# An antibody against a Paramecium ubiquitin-like domain

A leucine near the end of a target helix lay where the antibody's two chains met, touched by both in the starting model. Toward the other end of that helix were glutamates, and just beyond the leucine ran a largely polar loop. The target was a ubiquitin-like domain-containing protein from Paramecium, possibly just one domain of it.

Target sequence: MIIYGAFDKKFSNNRINMKPFQVDISPNSTIEELKILITLQFTNLSLEEFDILNSQGIRQREISSVQGLYQERQDVIQIFVANSSNLNAACCNLI

The binder was an antibody Fv, with heavy (HC) and light (LC) chains each numbered sequentially.

Starting design: VH: QVQLQQSGAEVKKPGSSVKVSCKASGGNFRRYLISWVRQAPGQGLEWMGGIIPILGLDNYAQKFQGRVTITADESTSTAYMELSSLRSEDTAVYYCAQPYHAGSDRNYWGKGTLVTVSS VL: SYVLTQPPSASGTPGQRVAISCSGSNSNIEDVNAHWYQQLPGAAPKLLIYSNTYRPSGVPDRFSGSNSGTSASLAISRLQSEDEADYYCAAWDTNDLVWVFGGGTKVTVL

Co-folded model of the target and the binder:
Amino acid sequence: MIIYGAFDKKFSNNRINMKPFQVDISPNSTIEELKILITLQFTNLSLEEFDILNSQGIRQREISSVQGLYQERQDVIQIFVANSSNLNAACCNLI
Amino acid sequence: QVQLQQSGAEVKKPGSSVKVSCKASGGNFRRYLISWVRQAPGQGLEWMGGIIPILGLDNYAQKFQGRVTITADESTSTAYMELSSLRSEDTAVYYCAQPYHAGSDRNYWGKGTLVTVSS
Amino acid sequence: SYVLTQPPSASGTPGQRVAISCSGSNSNIEDVNAHWYQQLPGAAPKLLIYSNTYRPSGVPDRFSGSNSGTSASLAISRLQSEDEADYYCAAWDTNDLVWVFGGGTKVTVL
Repeated sequence: MIIYGAFDKKFSNNRINMKPFQVDISPNSTIEELKILITLQFTNLSLEEFDILNSQGIRQREISSVQGLYQERQDVIQIFVANSSNLNAACCNLI
Repeated sequence: QVQLQQSGAEVKKPGSSVKVSCKASGGNFRRYLISWVRQAPGQGLEWMGGIIPILGLDNYAQKFQGRVTITADESTSTAYMELSSLRSEDTAVYYCAQPYHAGSDRNYWGKGTLVTVSS
Repeated sequence: SYVLTQPPSASGTPGQRVAISCSGSNSNIEDVNAHWYQQLPGAAPKLLIYSNTYRPSGVPDRFSGSNSGTSASLAISRLQSEDEADYYCAAWDTNDLVWVFGGGTKVTVL
């Protein structure tokens, strides 16, 4: 499963190398495991400082399955990386 | 606080294998990279490989591919490094470490395990 | 694969500034994220600088880091006899998912 990620604009301010990315992950993997894989691509990003939002800006729980990100009417699985303390702004700051 | 406790020193003959253990206490063992780094007498640090236990993701430096196997046991919070086909140049101190990674405060090193390879 | 190159030695007298370079051979994946370790004789390595410029708590402010593309630098200002040690740069290779260490620099305080 290929997931496309982008950083919330407010999260990426004053951070270097916060570019759009992709992750190949098993549908049976957890959001926790997805977060760990993201930190391997972005070495200045800690697990505790961000949340995963789905394509609709909804925060995903770490115990949830990655399969829950899939939406049948979309060819692309899109997520957003947002600051854990600033959830309400993330969904509206695409690109 | 994370503590990394390594198994004791070993003396091995050429052509044999060694398996060094690294037990983590006090922390979230499974979410973080456990690395193995060696240092031959009078030489620099050399990263051998590492594992992220929850992912089962193990990677190796090209120099050690085919000779090193790194595993983790989450139930005991213990990582293992096995080096096969030992040679005299494998005489070194072997460290397990959680080197700094990604905004984490994790910077922990074991005390090292001396492995001596001699005939 | 990624290689980090350091000078084998550097020296200075007490009170001087010493700088150690760390040069990468492949920069397309990581321009900016070097870490520095100090190794005192007989001890395990200790993190001195992370992510090019940041000091962990307890590290004196006379240690500073900088970078320019694939080249990083550690500076030791107000050099003291206790700074006599080996210094290693390290970086994470995001393509191969491996750590890379430089060859180390022996700092001598004259």

All structures and all changes in binding were computed, not measured. Each mutant was compared with the baseline, the best design up to that point.

## The helix face and the loop beyond it

The first mutant combined HC Leu55 to Asn with LC Trp92 to Tyr. Leu55 had rested against target Glu33, Ile36 and Leu37, while Trp92 had lain against Thr43 and the central leucine, Leu40, hydrogen-bonding to the latter's backbone. The pair ranked far worse, and no reliable pose emerged. Both swaps plausibly weakened hydrophobic packing on the helix, though their effects could not be separated.

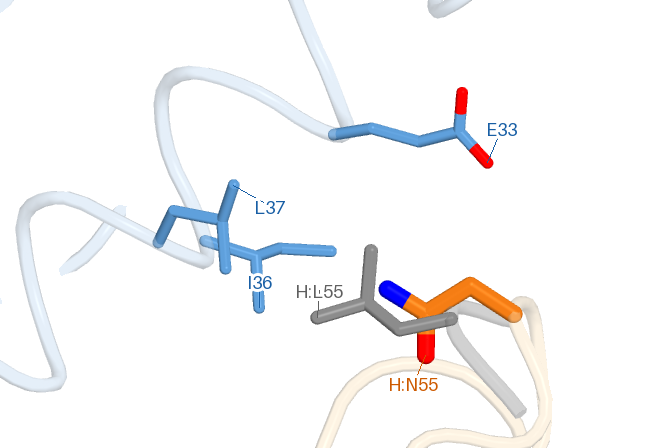
HC Leu55 (old, gray) to Asn (new, orange), overlaid on the earlier pose, with target Glu33, Ile36 and Leu37 in blue. Only one of the repeated predictions is pictured each time, with dashes for its possible hydrogen bonds; only those that persist from model to model count as bonds in the text.

LC Thr94 to Gly removed a side chain that had leaned on target Gln41. The predicted effect was strongly negative. The complex could not be modelled with confidence, perhaps because glycine both gave up that contact and loosened CDR-L3.

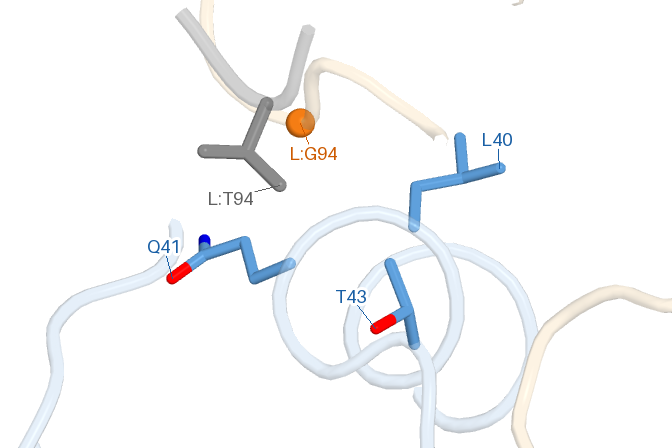
LC Thr94 to Gly, with target Leu40, Gln41 and Thr43.

## The margins of the site

Next came HC Tyr100 to His together with LC Val32 to Leu. The tyrosine had made no lasting contact, and the valine had only grazed target Asn17. This mutant ranked better and became the baseline.

Neither new residue held a steady contact, but others shifted. LC Glu30 formed a salt bridge with target Lys19, and LC Asn33 packed against Thr43 as HC Ala102 left it. HC Arg31 lost target Ile36 and approached the like-charged Lys35. The benefit was probably indirect and could not be assigned to either swap.

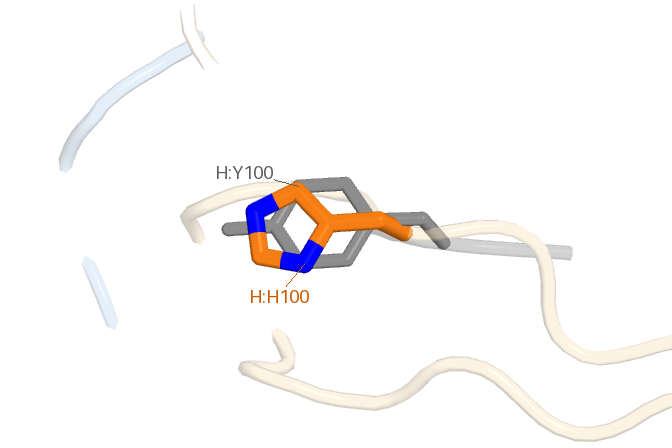
HC Tyr100 to His, with no target residue near enough to draw.

LC Tyr54, which lay against target Arg15, was changed to Trp. The ranking stayed about level, so the tyrosine was kept. Tryptophan also met Arg15, and HC Ala102 picked up contact with target Leu45. Either aromatic ring seemed able to sit beside the arginine.

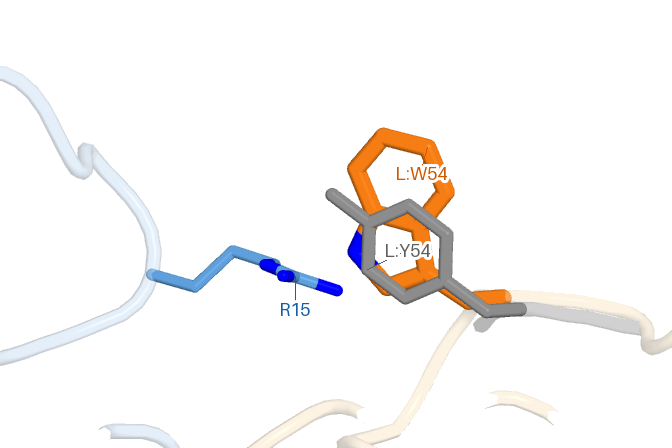
LC Tyr54 to Trp, beside target Arg15.

## Around the helix and its adjoining loop

HC Gly103 to Lys was paired with LC Leu97 to Gly. The glycine had brushed target Ser46, and the leucine had packed against Leu40. Together they ranked far below the baseline, without a dependable pose. Stripping cover from Leu40 was one likely cost, and accommodating a long, charged lysine may have been another.

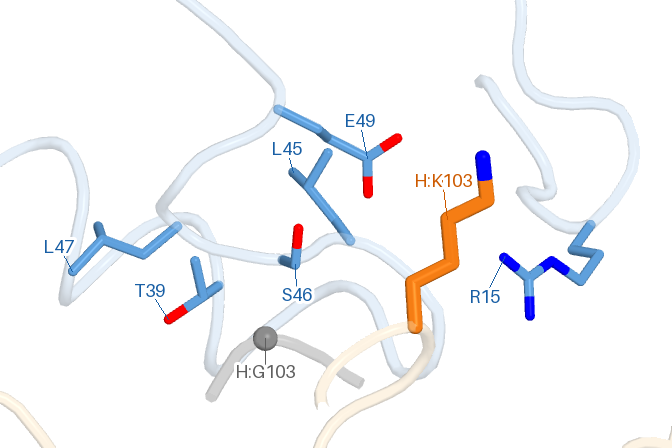
HC Gly103 to Lys, overlaid on the earlier pose, near target Leu45, Ser46 and Leu47.

Another mutant joined HC Ile54 to Pro with LC Ser51 to Leu. Ile54 had contacted target Glu32 and Glu33, and Ser51 had hydrogen-bonded to Asn44. The predicted effect was sharply negative, and the binder's placement became uncertain. Proline may have distorted CDR-H2, and leucine had no hydroxyl to offer Asn44; either could have been responsible.

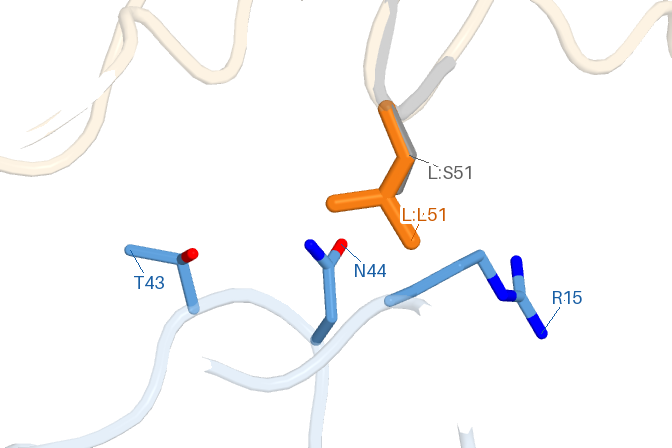
LC Ser51 to Leu, overlaid on the earlier pose, with target Arg15, Thr43 and Asn44.

LC Leu97 to Glu altered, on its own, one of the side chains covering target Leu40. It ranked far worse. The glutamate scarcely reached Leu40, and LC Asn33 lost its packing on target Thr43. A carboxylate, which is costly to pull out of water, was probably a poor partner for this hydrophobic spot.

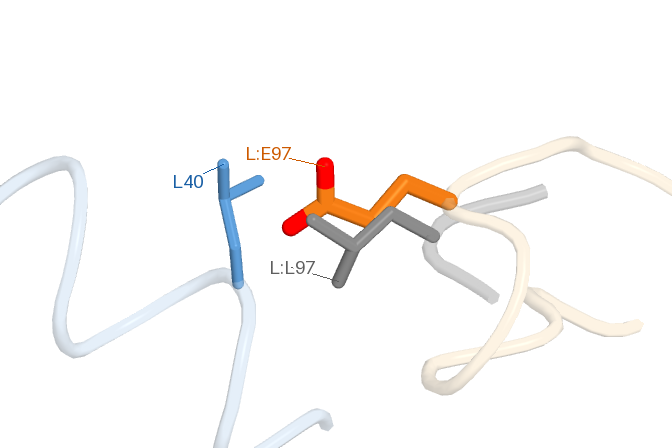
LC Leu97 to Glu, beside target Leu40.

## CDR-H3 and the flanking loops

HC Pro99, at the base of CDR-H3 and without steady target contact, was swapped for Ile. The predicted effect was positive, and the swap was carried forward. Isoleucine made no steady contact either, but nearby HC His101 now packed against target Thr39 and Leu40 and hydrogen-bonded to the Thr39 backbone. Releasing proline's constraint on the backbone may have let the loop settle against the helix.

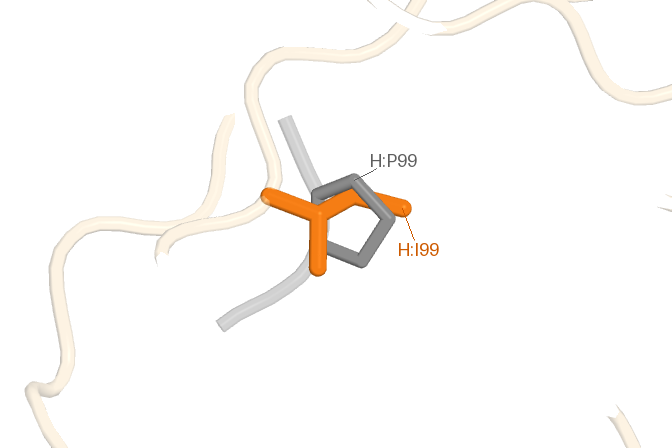
HC Pro99 to Ile, with no target residue within drawing range.

By now LC Thr94 touched both Gln41 and Phe42 of the target. Changing Thr94 to Phe produced a mutant that ranked much worse. The ring spread across target Leu40 through Thr43, but LC Trp92 lost its hydrogen bond to the Leu40 backbone, and HC Ala102 came away from Ser46. The added bulk apparently disturbed better interactions. With glycine also faring poorly, the position seemed to suit a modest side chain.

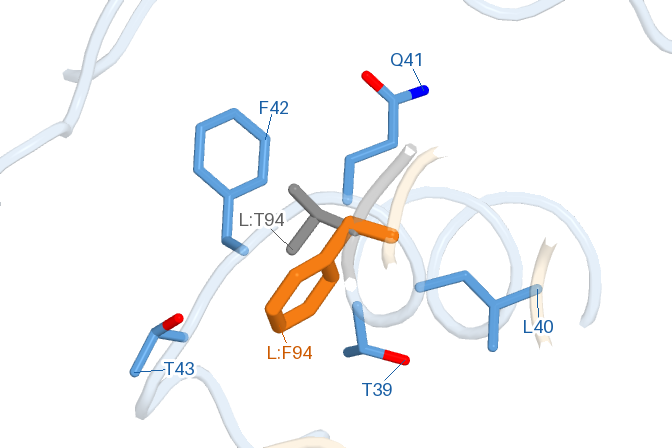
LC Thr94 to Phe, against target Thr39 through Thr43.

HC Asn28 to Trp changed a CDR-H1 residue that had no persistent contact. The predicted effect was roughly neutral, and the baseline stood. Tryptophan found no steady partner either, so its large surface presumably added little.

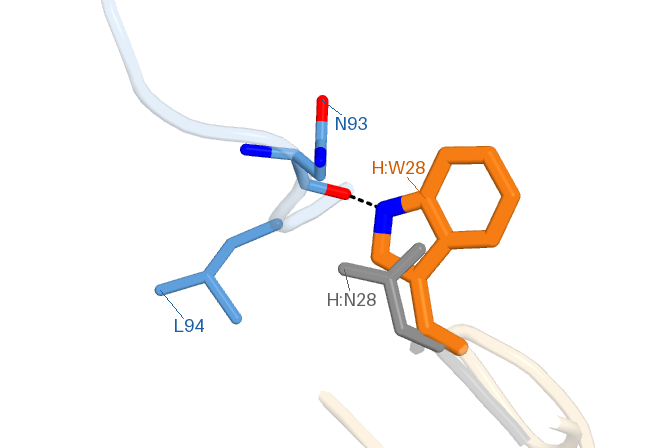
HC Asn28 to Trp, with target Asn93 and Leu94.

HC Gly103, which had no steady contact in this baseline, was changed to Asn. The mutant ranked better and became the new baseline. Asn103 hydrogen-bonded to target Glu48, while HC Arg106 lost its salt bridge to that residue. HC His101 traded packing on target Thr39 for Thr43 and added a hydrogen bond to the Phe42 backbone, and LC Thr94 also reached Thr43.

A short amide likely suited this spot by donating a hydrogen bond to the carboxylate without needing much room. The earlier lysine had come with a second swap, so it offered no clean comparison.

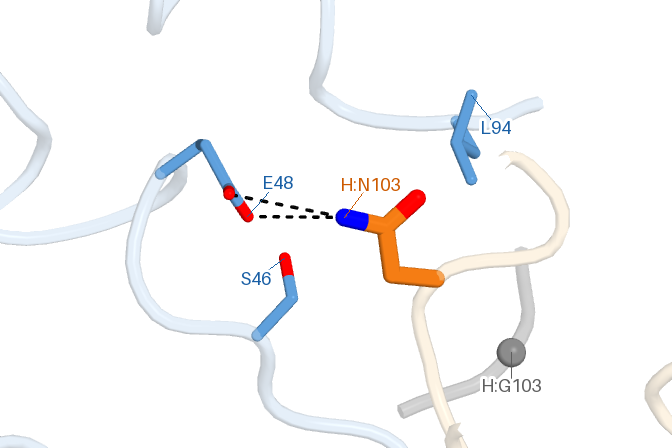
HC Gly103 to Asn, with the old binder overlaid on the new pose, near target Ser46, Glu48 and Leu94.

HC His101 to Tyr replaced the residue that now hydrogen-bonded to the backbone of target Thr39 and Phe42 and packed against Leu40 and Thr43. The predicted effect was heavily negative. Tyrosine only skimmed Thr43. HC Asn103 lost target Glu48, HC Ala102 lost Asn44, and LC Thr94 lost Phe42, although LC Asn33 and Trp92 gained contacts with Thr43. Histidine's compact ring and its nitrogens probably fitted the end of the helix in a way the longer phenol could not.

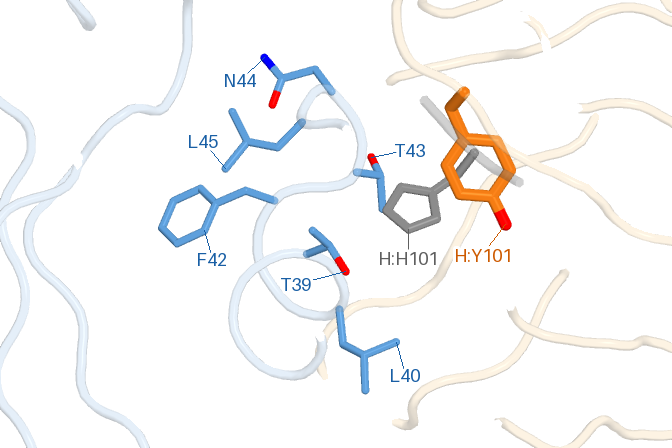
HC His101 to Tyr, among target Thr39, Leu40 and Phe42 through Leu45.

## The helical surface under CDR-H1 and CDR-H2

HC Leu55 to Glu was a lone swap at the residue lying on target Glu33, Ile36 and Leu37. It ranked far behind the baseline and gave no trustworthy pose. A negative charge beside Glu33, facing hydrophobic side chains, was likely a mismatch on both counts.

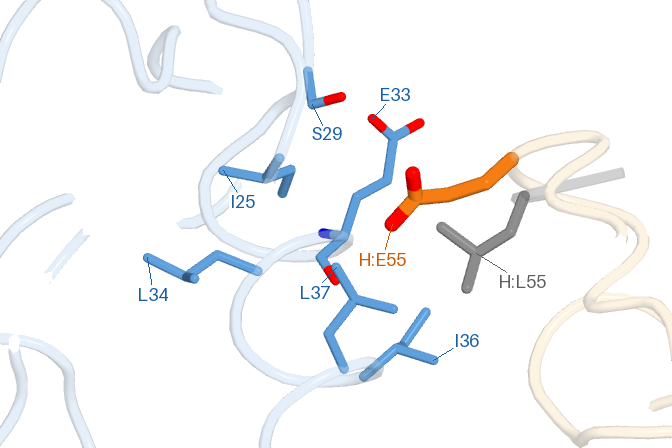
HC Leu55 to Glu, near target Glu33, Ile36 and Leu37.

HC Tyr32 had packed against target Leu47 and hydrogen-bonded to Glu48. With Tyr32 changed to Leu, the design ranked much worse. Leucine kept neither interaction. HC Asn103 left target Glu48 for the Asn44 backbone and HC Ala102 lost Ser46, while HC Arg31 regained Ile36 and HC His101 regained packing on Thr39. Tyrosine apparently served both a hydrophobic and an acidic neighbour, and leucine lacked the reach and the hydroxyl to do so.

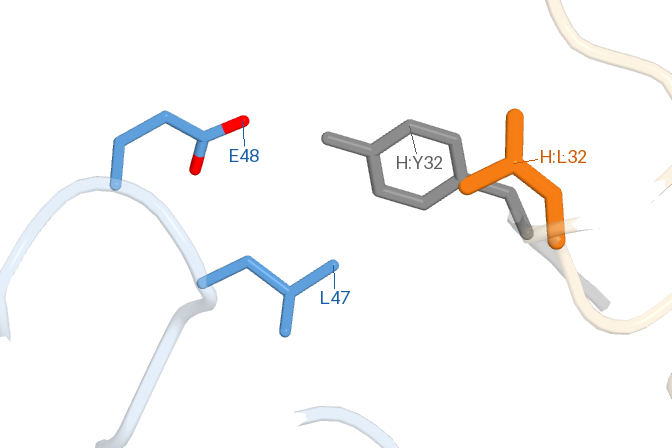
HC Tyr32 to Leu, with target Leu47 and Glu48.

HC Leu55 to Tyr was combined with LC Thr94 to Leu. Leu55 had still covered target Glu33, Ile36 and Leu37, and Thr94 had touched Gln41, Phe42 and Thr43. The predicted effect was strongly negative, with no convincing pose. Both replacements were bulkier and may have crowded the interface, but neither could be blamed individually.

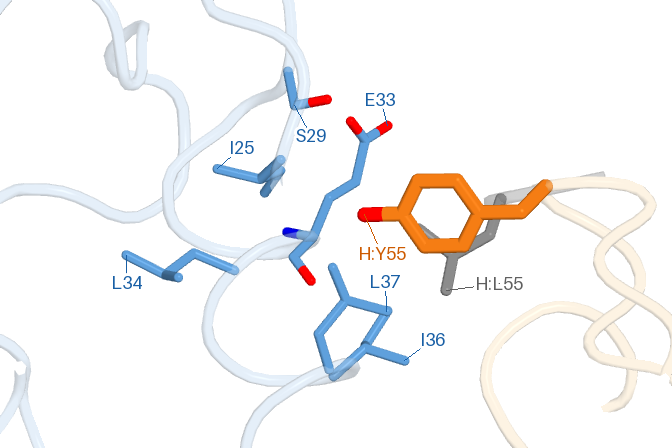
HC Leu55 to Tyr, near target Glu33, Ile36 and Leu37.

## What the target favored

The best design carried HC Pro99 to Ile, Tyr100 to His and Gly103 to Asn, along with LC Val32 to Leu. It ranked far better than the start and had a confidently predicted interface, in which HC His100 touched target Ser46.

Final design: VH: QVQLQQSGAEVKKPGSSVKVSCKASGGNFRRYLISWVRQAPGQGLEWMGGIIPILGLDNYAQKFQGRVTITADESTSTAYMELSSLRSEDTAVYYCAQIHHANSDRNYWGKGTLVTVSS VL: SYVLTQPPSASGTPGQRVAISCSGSNSNIEDLNAHWYQQLPGAAPKLLIYSNTYRPSGVPDRFSGSNSGTSASLAISRLQSEDEADYYCAAWDTNDLVWVFGGGTKVTVL

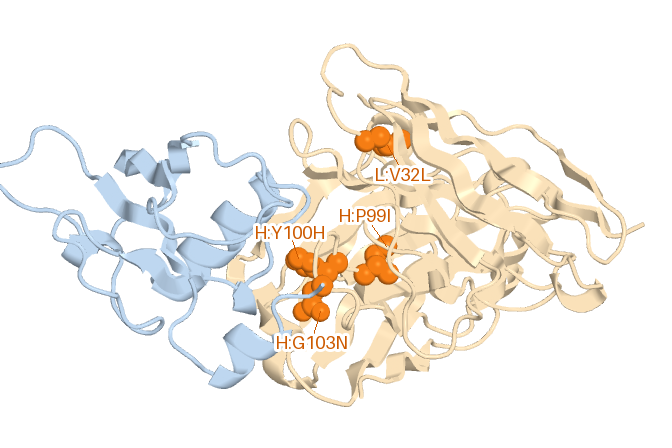
The final complex, with the target pale blue, the binder pale orange and the changed side chains as orange spheres.

The predictions favored hydrophobic cover for target Ile36, Leu37 and Leu40, supplied by HC Ile52 and Leu55 and LC Trp92 and Leu97. Around this core they favored well-fitted hydrogen-bonding side chains: histidine at HC 101 for the target backbone, and tyrosine at HC 32 and asparagine at HC 103 for target Glu48. Threonine suited LC 94, against target Gln41 through Thr43. The modelled salt bridges from HC Arg30 and Arg31 to target Glu32, and from Arg31 to Glu62, were present at start and finish but never tested directly.

The predictions argued against acids at HC 55 or LC 97, tyrosine at HC 101, leucine at HC 32, and either glycine or a bulky ring at LC 94. Tryptophan at the margins brought no clear gain. Improvement came instead from positions with little or no initial contact, chiefly in CDR-H3, while the packing on the helix was preserved.